Student: The target is a bacterial hemerythrin-like domain-containing protein, and the binder is a nanobody.

Target sequence: MDLFWNDRLKVGHATIDEQHRQLFAAFAAFIDACEKRRGQAQLQEVFTFLNGYTRTHFAAEEELMAAHGFLGLAAHQEQHRRFIVRLDDLQQEMATSGPTIKVLIGTTKALVYWLTEHIRDVDTRLAGFLSSSHA

Starting design: QVQLQESGGGLVQAGGSLRLSCAASGTIFSFYFMGWYRQAPGKEREFVAAILFGILLLYADSVKGRFTISRDNAKNTVYLQMNSLKPEDTAVYYCAVDKPDDSDDGDPDYWGQGTQVTVSS

This is the structural model for those sequences.
Amino acid sequence: MDLFWNDRLKVGHATIDEQHRQLFAAFAAFIDACEKRRGQAQLQEVFTFLNGYTRTHFAAEEELMAAHGFLGLAAHQEQHRRFIVRLDDLQQEMATSGPTIKVLIGTTKALVYWLTEHIRDVDTRLAGFLSSSHA
Amino acid sequence: QVQLQESGGGLVQAGGSLRLSCAASGTIFSFYFMGWYRQAPGKEREFVAAILFGILLLYADSVKGRFTISRDNAKNTVYLQMNSLKPEDTAVYYCAVDKPDDSDDGDPDYWGQGTQVTVSS
């Protein structure tokens, strides 16, 4: 399982690939902070990044999929919505209880799920579709 | 599903050491959360240590520097090396495993039955 950026994760679209790389970089920075006992203190910065990332990246992916008639668009949009809801729930818990170890674990679980299930599985299929449509 | 079996608990004098093991059966990927919690009589279960998703080691402040978590992926086994034990470490120790998902509140889904650690003064 690849939790760090590499060229096999590219979907073949320069903007999308750079946005994915930035997410993996943010995850690596978050893990480094956790290893240095600063993970809980970094939670607000992670949420700030993710809020901006999701708005920009999800819009770019959905527009690209719509422009090319990708039949999986609705399912992909639902995955985006569920992740946003999850992030909002974690931020609400942090606002209520502070940056606890429970929030840290939950945030890491959500990010690992996103990196392993969404980006690798669904976005790889988008890369196959885009490659087929260039001919 | 995942089943967990702890071992290695027992009675030890303060300053002593114990090594807990937790063997997991079923499908466990290296990126799963694997960790240890403990519960003393009359107290709430508390976090002790975890390997988050195969890459990150976390420790409760009360055990940092004394406890070391490690994992053998080939055996699907997680270990807790407990050194410099104190009477306050007396508790039932539970192994826990969780898979990443987008829905829960951070509590592990799979728990072992627990193993007793008693530290005498």
């Amino acid at each position: 399982m690849d939790l760090f950026w590499n060229d096999r994760l590219k979907v073949g679209h320069a903007t999308i690939d750079e946005q994915h790389r930035q997410l993996f970089a943010a995850f690596a920075a978050f893990i480094d902070a956790c290893e240095k006992r600063r993970g809980q203190a970094q939670l607000q910065e992670v949420f700030t990044f993710l809020n901006g990332y999701t708005r920009t990246h999800f819009a770019a992916e959905e527009e690209l999929m719509a422009a090319h008639g990708f039949l999986g668009l609705a399912a992909h949009q639902e995955q985006h919505r569920r992740f946003i809801v999850r992030l909002d729930d974690l931020q609400q818990e942090m606002a209520t209880s502070g940056p606890t170890i429970k929030v840290l674990i939950g945030t890491t679980k959500a990010l690992v799920y996103w990196l392993t299930e969404h980006i690798r599985d669904v976005d790889t299929r988008l890369a196959g579709f885009l490659s087929s449509s260039h001919a | 599903q995942v089943q967990l079996q702890e071992s290695g608990g027992g009675l030890v004098q303060a300053g002593g050491s114990l090594r807990l093991s937790c063997a997991a059966s079923g499908t466990i990927f290296s990126f799963y959360f694997m960790g240890w919690y403990r519960q003393a009589p009359g107290k709430e279960r508390e976090f002790v240590a975890a390997i988050l998703f195969g890459i990150l080691l976390l420790y409760a402040d009360s055990v940092k520097g004394r406890f070391t978590i490690s994992r053998d992926n080939a055996k699907n086994t997680v270990y807790l090396q407990m050194n410099s034990l104190k009477p306050e470490d007396t508790a039932v120790y539970y192994c826990a495993v969780d898979k990443p998902d987008d829905s829960d509140d951070g509590d592990p889904d799979y728990w072992g039955q627990g193993t007793q650690v008693t530290v005498s003064s």

How does the nanobody sit?

Tutor: All structures and binding effects here are computed estimates, untested by experiment. Numbering runs sequentially along each chain, with no antibody scheme.

The nanobody lies mainly against helices. In CDR1, F31 meets target M1 and F33 meets target I105. In CDR2, L52, F53 and L58 cover target L104, T108, K109 and V112, while I55 and L56 reach target I31, C34 and E35. Framework F47 rests on target I101 and I105, and framework K64 lies near the like-charged target R37.

In CDR3, P100 sits against target V112 and Y113. Its acidic neighbors form salt bridges: D98 with target K109, D102 with target R82, and D104 with target R86 and K109.

Student: The first trial is D101E+D104E, in CDR3. How does it fare?

Tutor: It ranks about level with the start, which remains the running best. Both side chains keep their charge and lengthen by a carbon. Binder position 101 stays peripheral, but E104 only grazes target R86, losing the aspartate's salt bridges and backbone hydrogen bond. Binder F31 and P100 also lose packing. A new salt bridge from binder D107 to target K102 may compensate.

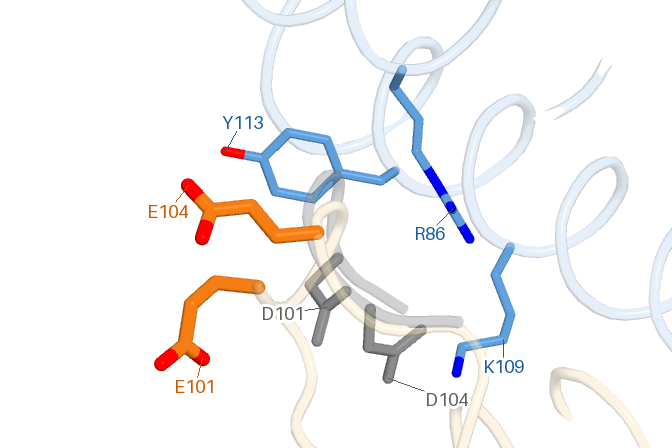
D101E+D104E near target R86, K109 and Y113, with old side chains gray, new ones orange and target residues blue. In every panel, a dashed line is a polar contact in that particular model; the description keeps to bonds found in a majority of the models.

Student: What about F33L+P100R, in CDR1 and CDR3?

Tutor: The pair underperforms in silico and is dropped. F33 lay against target I105, and P100 against target V112 and Y113. The variant cannot be placed reliably, so its contacts offer no explanation, and neither edit can be singled out.

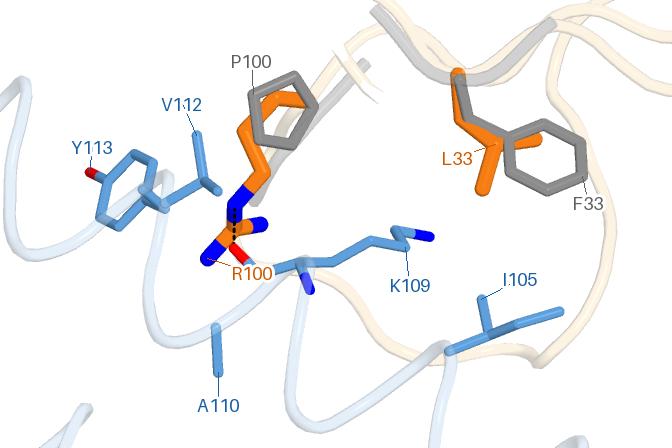
F33L+P100R with target I105, K109, A110, V112 and Y113.

Student: And D104E alone?

Tutor: It is predicted to be tolerated, with no gain to carry forward. Glutamate retains the backbone hydrogen bond to target R86 but loses the salt bridges to target R86 and K109, suggesting that those bridges contribute little from this position.

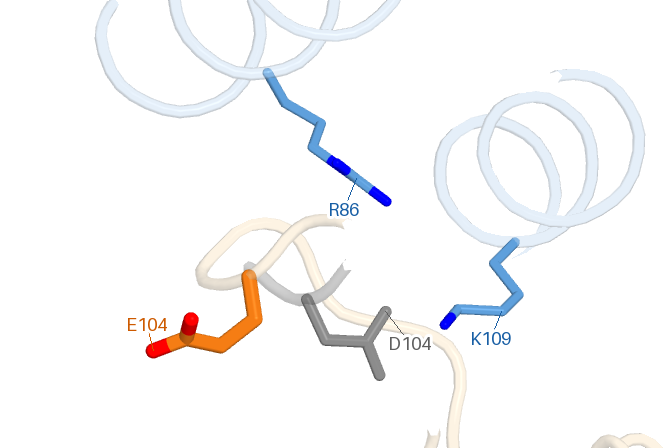
D104E beside target R86 and K109.

Student: How does K99R+D101T do in CDR3?

Tutor: The rank hardly moves, so the start stays. K99 had no stable contact, and arginine merely brushes target K109. Threonine, like the aspartate before it, skims target K109, A110 and Y113. Both positions appear marginal in this pose.

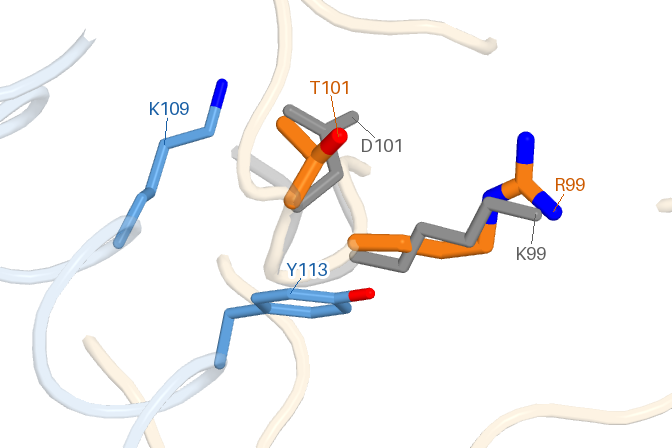
K99R+D101T with target K109 and Y113.

Student: What happens with D102W, in the same loop?

Tutor: There is no clear predicted gain or loss, and it is not kept. Tryptophan trades the salt bridge with target R82 for packing against target R82 and F83, while still touching target Y113. It gains a backbone hydrogen bond to target R86 as binder D104 loses its own, so the changes may cancel.

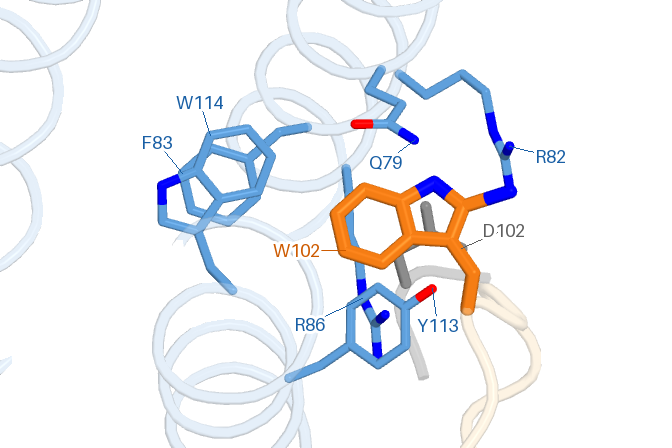
D102W among target Q79, R82, F83, R86, Y113 and W114.

Student: And F53I, in CDR2?

Tutor: This edit is predicted to be advantageous and gives a new running best. Phenylalanine lay on target T108, K109 and V112; isoleucine keeps V112 and reaches target L3 and I31. The smaller, branched side chain may suit that hydrophobic patch and let other residues settle: binder F31, F33 and P100 gain packing with target V112, T108 and K109, respectively.

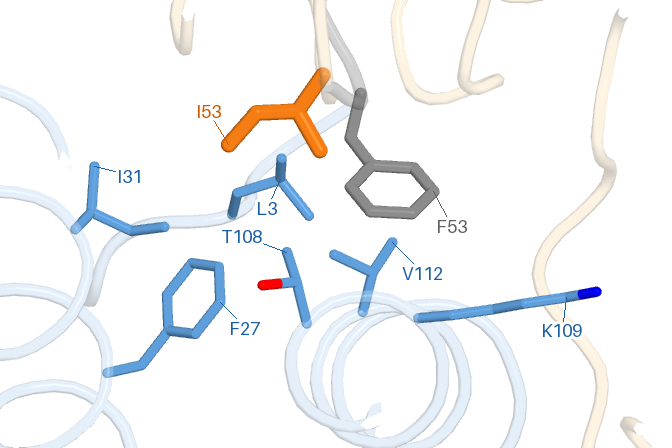
F53I among target L3, F27, I31, T108, K109 and V112.

Student: With F53I in place, what does F31L do in CDR1?

Tutor: It performs about equally in silico and is left behind. Leucine preserves the contacts with target M1 and V112 and adds target L3, while binder P100 loses its packing against target K109. An aromatic ring seems unnecessary here.

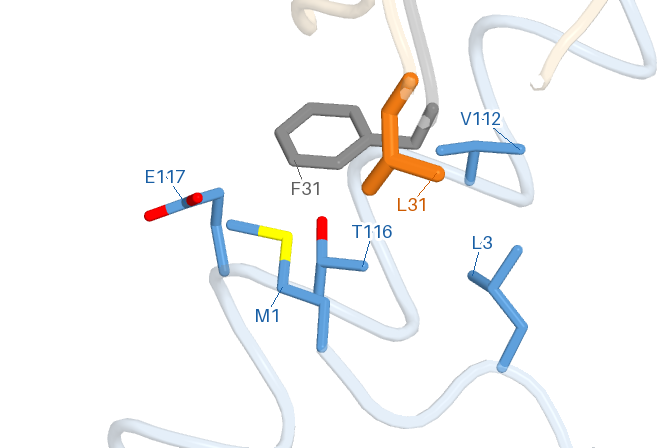
F31L with target M1, L3, V112, T116 and E117.

Student: What about the CDR3 charge reversal K99E?

Tutor: It is predicted to be tolerated, leaving the running best unchanged. An acid might attract target K109, which the lysine grazed, but glutamate finds no steady partner. The packing that binder F31, F33 and P100 gained with F53I disappears without evident cost, so it may not be the reason for that earlier gain.

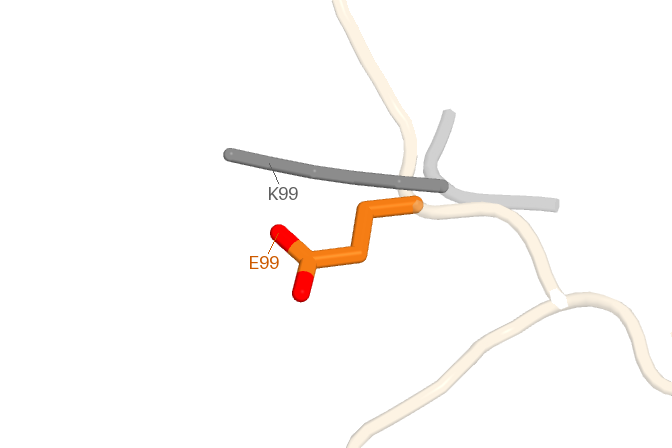
K99E, with no target residue close enough to be drawn.

Student: How does Y32F+S103M fare, in CDR1 and CDR3?

Tutor: It outperforms the running best in silico, and both edits are carried forward. Neither old residue had a stable contact. Now the pose shifts, and F32, lacking tyrosine's hydroxyl, nestles against target I105, T108, K109 and V112. The long, flexible M103 lies among target R82, F83, R86, A110 and Y113, with a backbone hydrogen bond to R86.

Binder D102 gains a salt bridge to target K109, while binder F31 leaves target M1 and V112. Burying more nonpolar surface plausibly helps, but the credit cannot be divided between the edits.

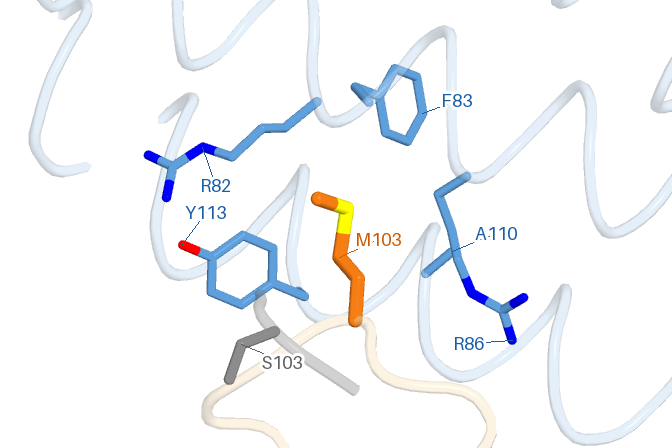
S103M with target R82, F83, R86, A110 and Y113, the old binder laid onto the new pose.

Student: What does M103W do at that CDR3 position?

Tutor: It makes a poorer predicted binder, so methionine stays. Tryptophan touches the same target residues and keeps the backbone hydrogen bond, but binder D102 exchanges its salt bridge with target K109 for a backbone hydrogen bond. Perhaps the rigid, bulky ring fits only by disturbing its neighbor.

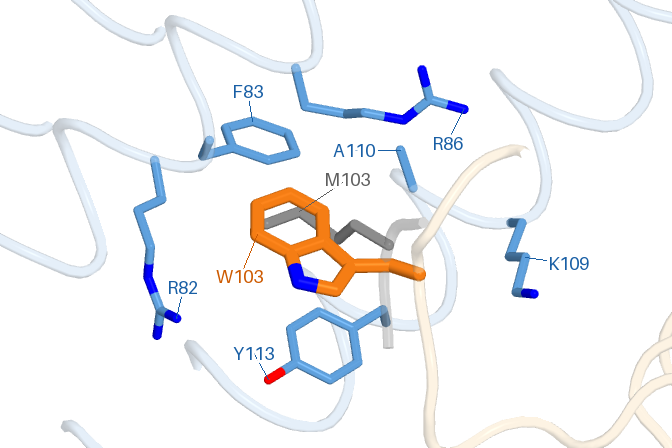
M103W among target R82, F83, R86, K109, A110 and Y113.

Student: And D104Y, next door?

Tutor: That ranks better and joins the running best. In the shifted pose, aspartate only skimmed target R86 and K109. Tyrosine packs against R86 and makes a backbone hydrogen bond to K109. Aromatic rings sit well against arginine, which may outweigh some lost packing at binder F32 and L56 and the approach of binder K64 to target R37.

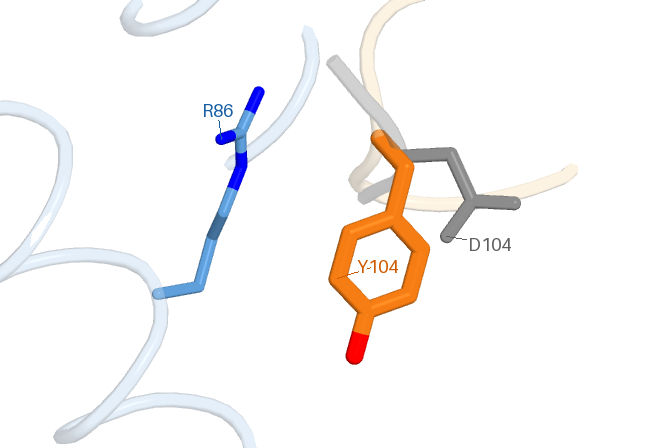
D104Y beside target R86.

Student: What comes of I55R, in CDR2?

Tutor: It ranks about the same and is not adopted. Hydrophobic contact with target F4 gives way to a salt bridge with target E35. Binder L56 gains target I31, while binder F33 loses target I105. It looks like an even exchange.

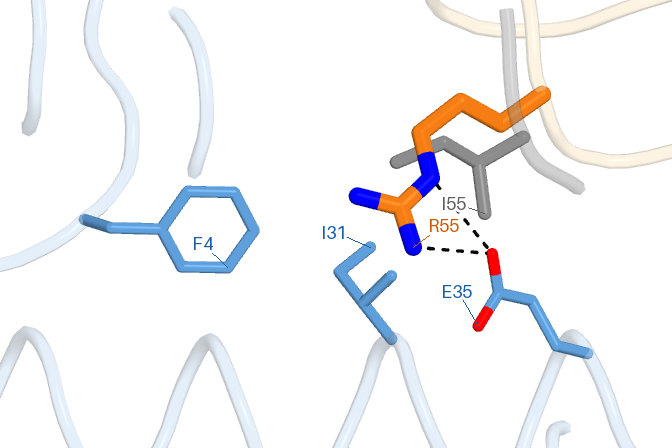
I55R with target F4, I31 and E35.

Student: How about D102T+D105T, in CDR3?

Tutor: That is a large predicted loss, and the pair is discarded. D102 formed a salt bridge with target K109, and D105 with target R86. The neutral threonines make little or no contact. Binder Y104 also loses its backbone hydrogen bond, and binder F32 and I55 lose packing. The acids probably help hold the loop against this basic surface.

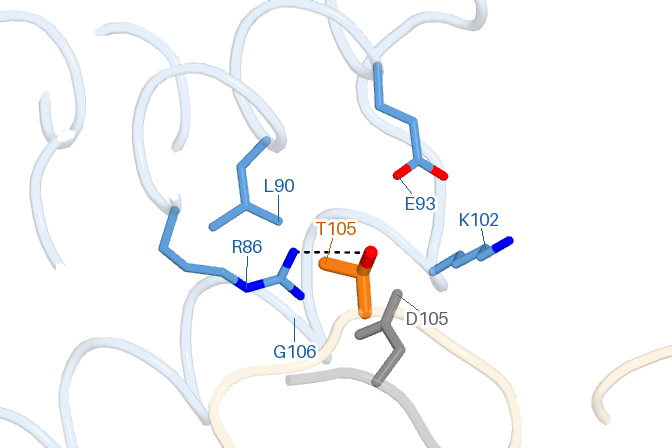
D105T with target R86, L90, E93, K102 and G106.

Student: What does D101E do by itself in CDR3?

Tutor: It ranks worse, so aspartate stays. Either acid only brushes target Y113, and the changes elsewhere look harmless, so the contacts do not explain the result. The same edit was tolerated alongside D104E in the starting design, suggesting that context matters.

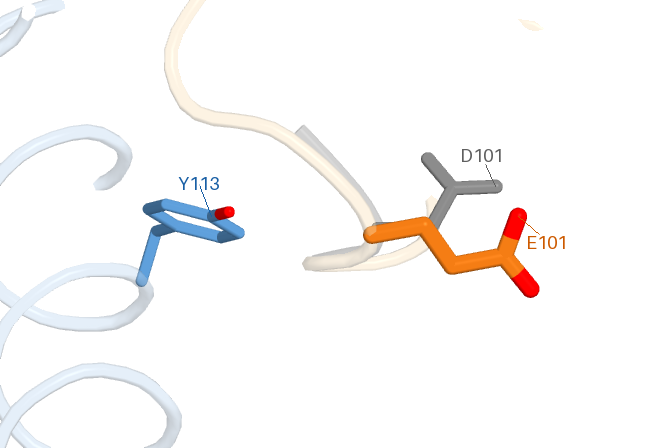
D101E beside target Y113.

Student: And I55R+K99Y, across CDR2 and CDR3?

Tutor: The combination is predicted to be tolerated but does not displace the running best. R55 again swaps target F4 for a salt bridge with target E35, and Y99, like lysine, scarcely reaches target K109. Packing gained at binder F32 and L56 may balance packing lost at binder I53 and M103.

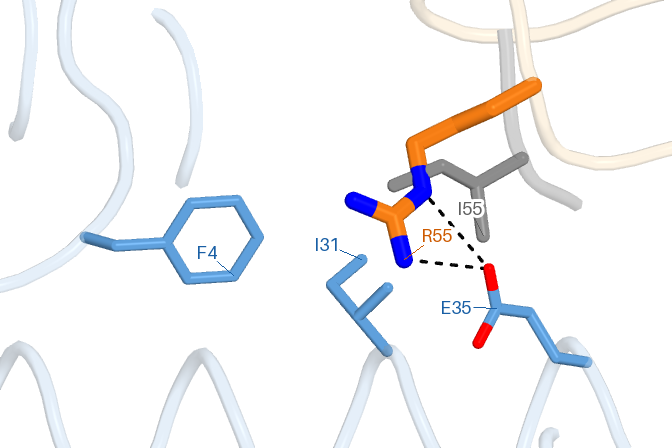
I55R near target F4, I31 and E35.

Student: What about D105T alone, in CDR3?

Tutor: It underperforms in silico and is set aside. Threonine removes a like-charge approach to target E93, but also the salt bridge to target R86, which seems to matter more. Binder I55 loses target F4 too. The loss is smaller than with D102T+D105T, implying that binder D102 makes its own contribution in this pose.

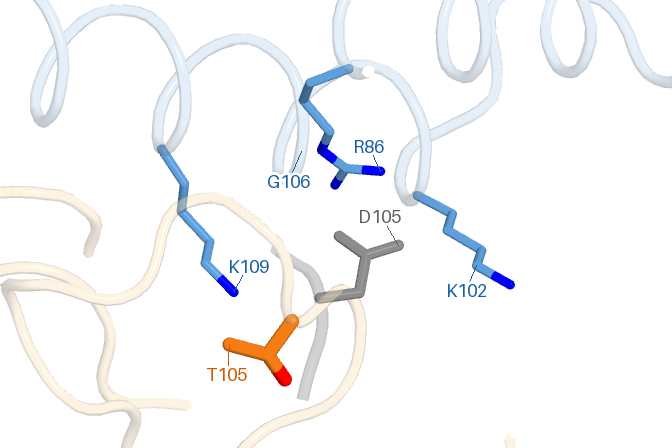
D105T with target R86, K102, G106 and K109.

Student: How does D98L fare, near the base of CDR3?

Tutor: It is predicted to be severely damaging and is not kept. Leucine cannot replace the salt bridge to target K109 and only grazes target I105. The pose shifts, and binder F32 loses target I105, T108 and K109, although binder F31 and F33 pick up contacts. The aspartate probably anchors the arrangement that lets F32 pack.

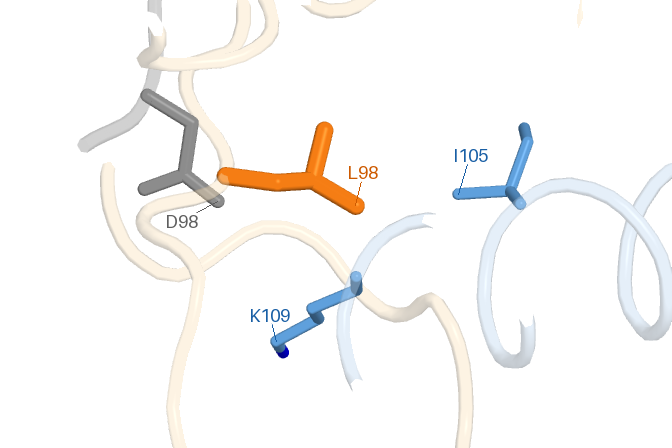
D98L beside target I105 and K109.

Student: Which design is best overall?

Tutor: The one carrying Y32F+F53I+S103M+D104Y. It ranks far better than the start, and its predicted interface is moderately confident.

Final design: QVQLQESGGGLVQAGGSLRLSCAASGTIFSFFFMGWYRQAPGKEREFVAAILIGILLLYADSVKGRFTISRDNAKNTVYLQMNSLKPEDTAVYYCAVDKPDDMYDGDPDYWGQGTQVTVSS

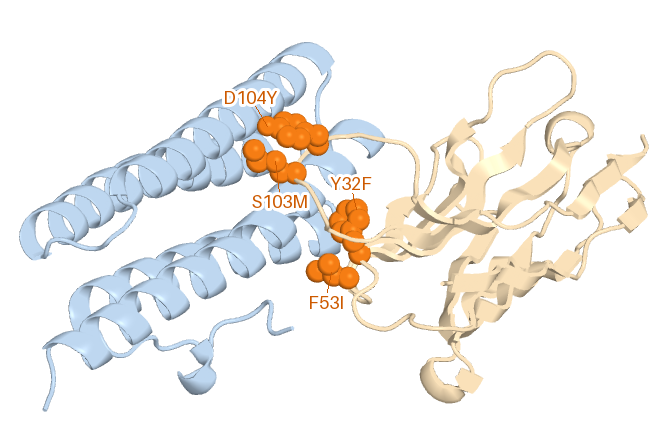
The final complex, with the target pale blue, the binder pale orange and the side chains that differ from the start as orange spheres.

Student: What does this target want from a binder?

Tutor: The predictions favor hydrophobic packing along its helices, with acids placed against its basic residues. Binder F32, F33, F47, L52 and L58 cover the stretch around target I105 and T108, and isoleucine is preferred to phenylalanine at binder position 53, facing target L3 and I31. In CDR3, they favor a flexible methionine at 103, against target F83 and Y113, and a tyrosine at 104, against target R86. Binder D98 and D102 pair with target K109, and binder D105 with target R86.

In the final pose, the predictions argue against neutralizing those acids, enlarging binder M103 to tryptophan or lengthening binder D101 to glutamate. F33L+P100R is also disfavored, at least in the starting design. Binder positions 31, 55 and 99 accept the replacements tried, but without a predicted gain.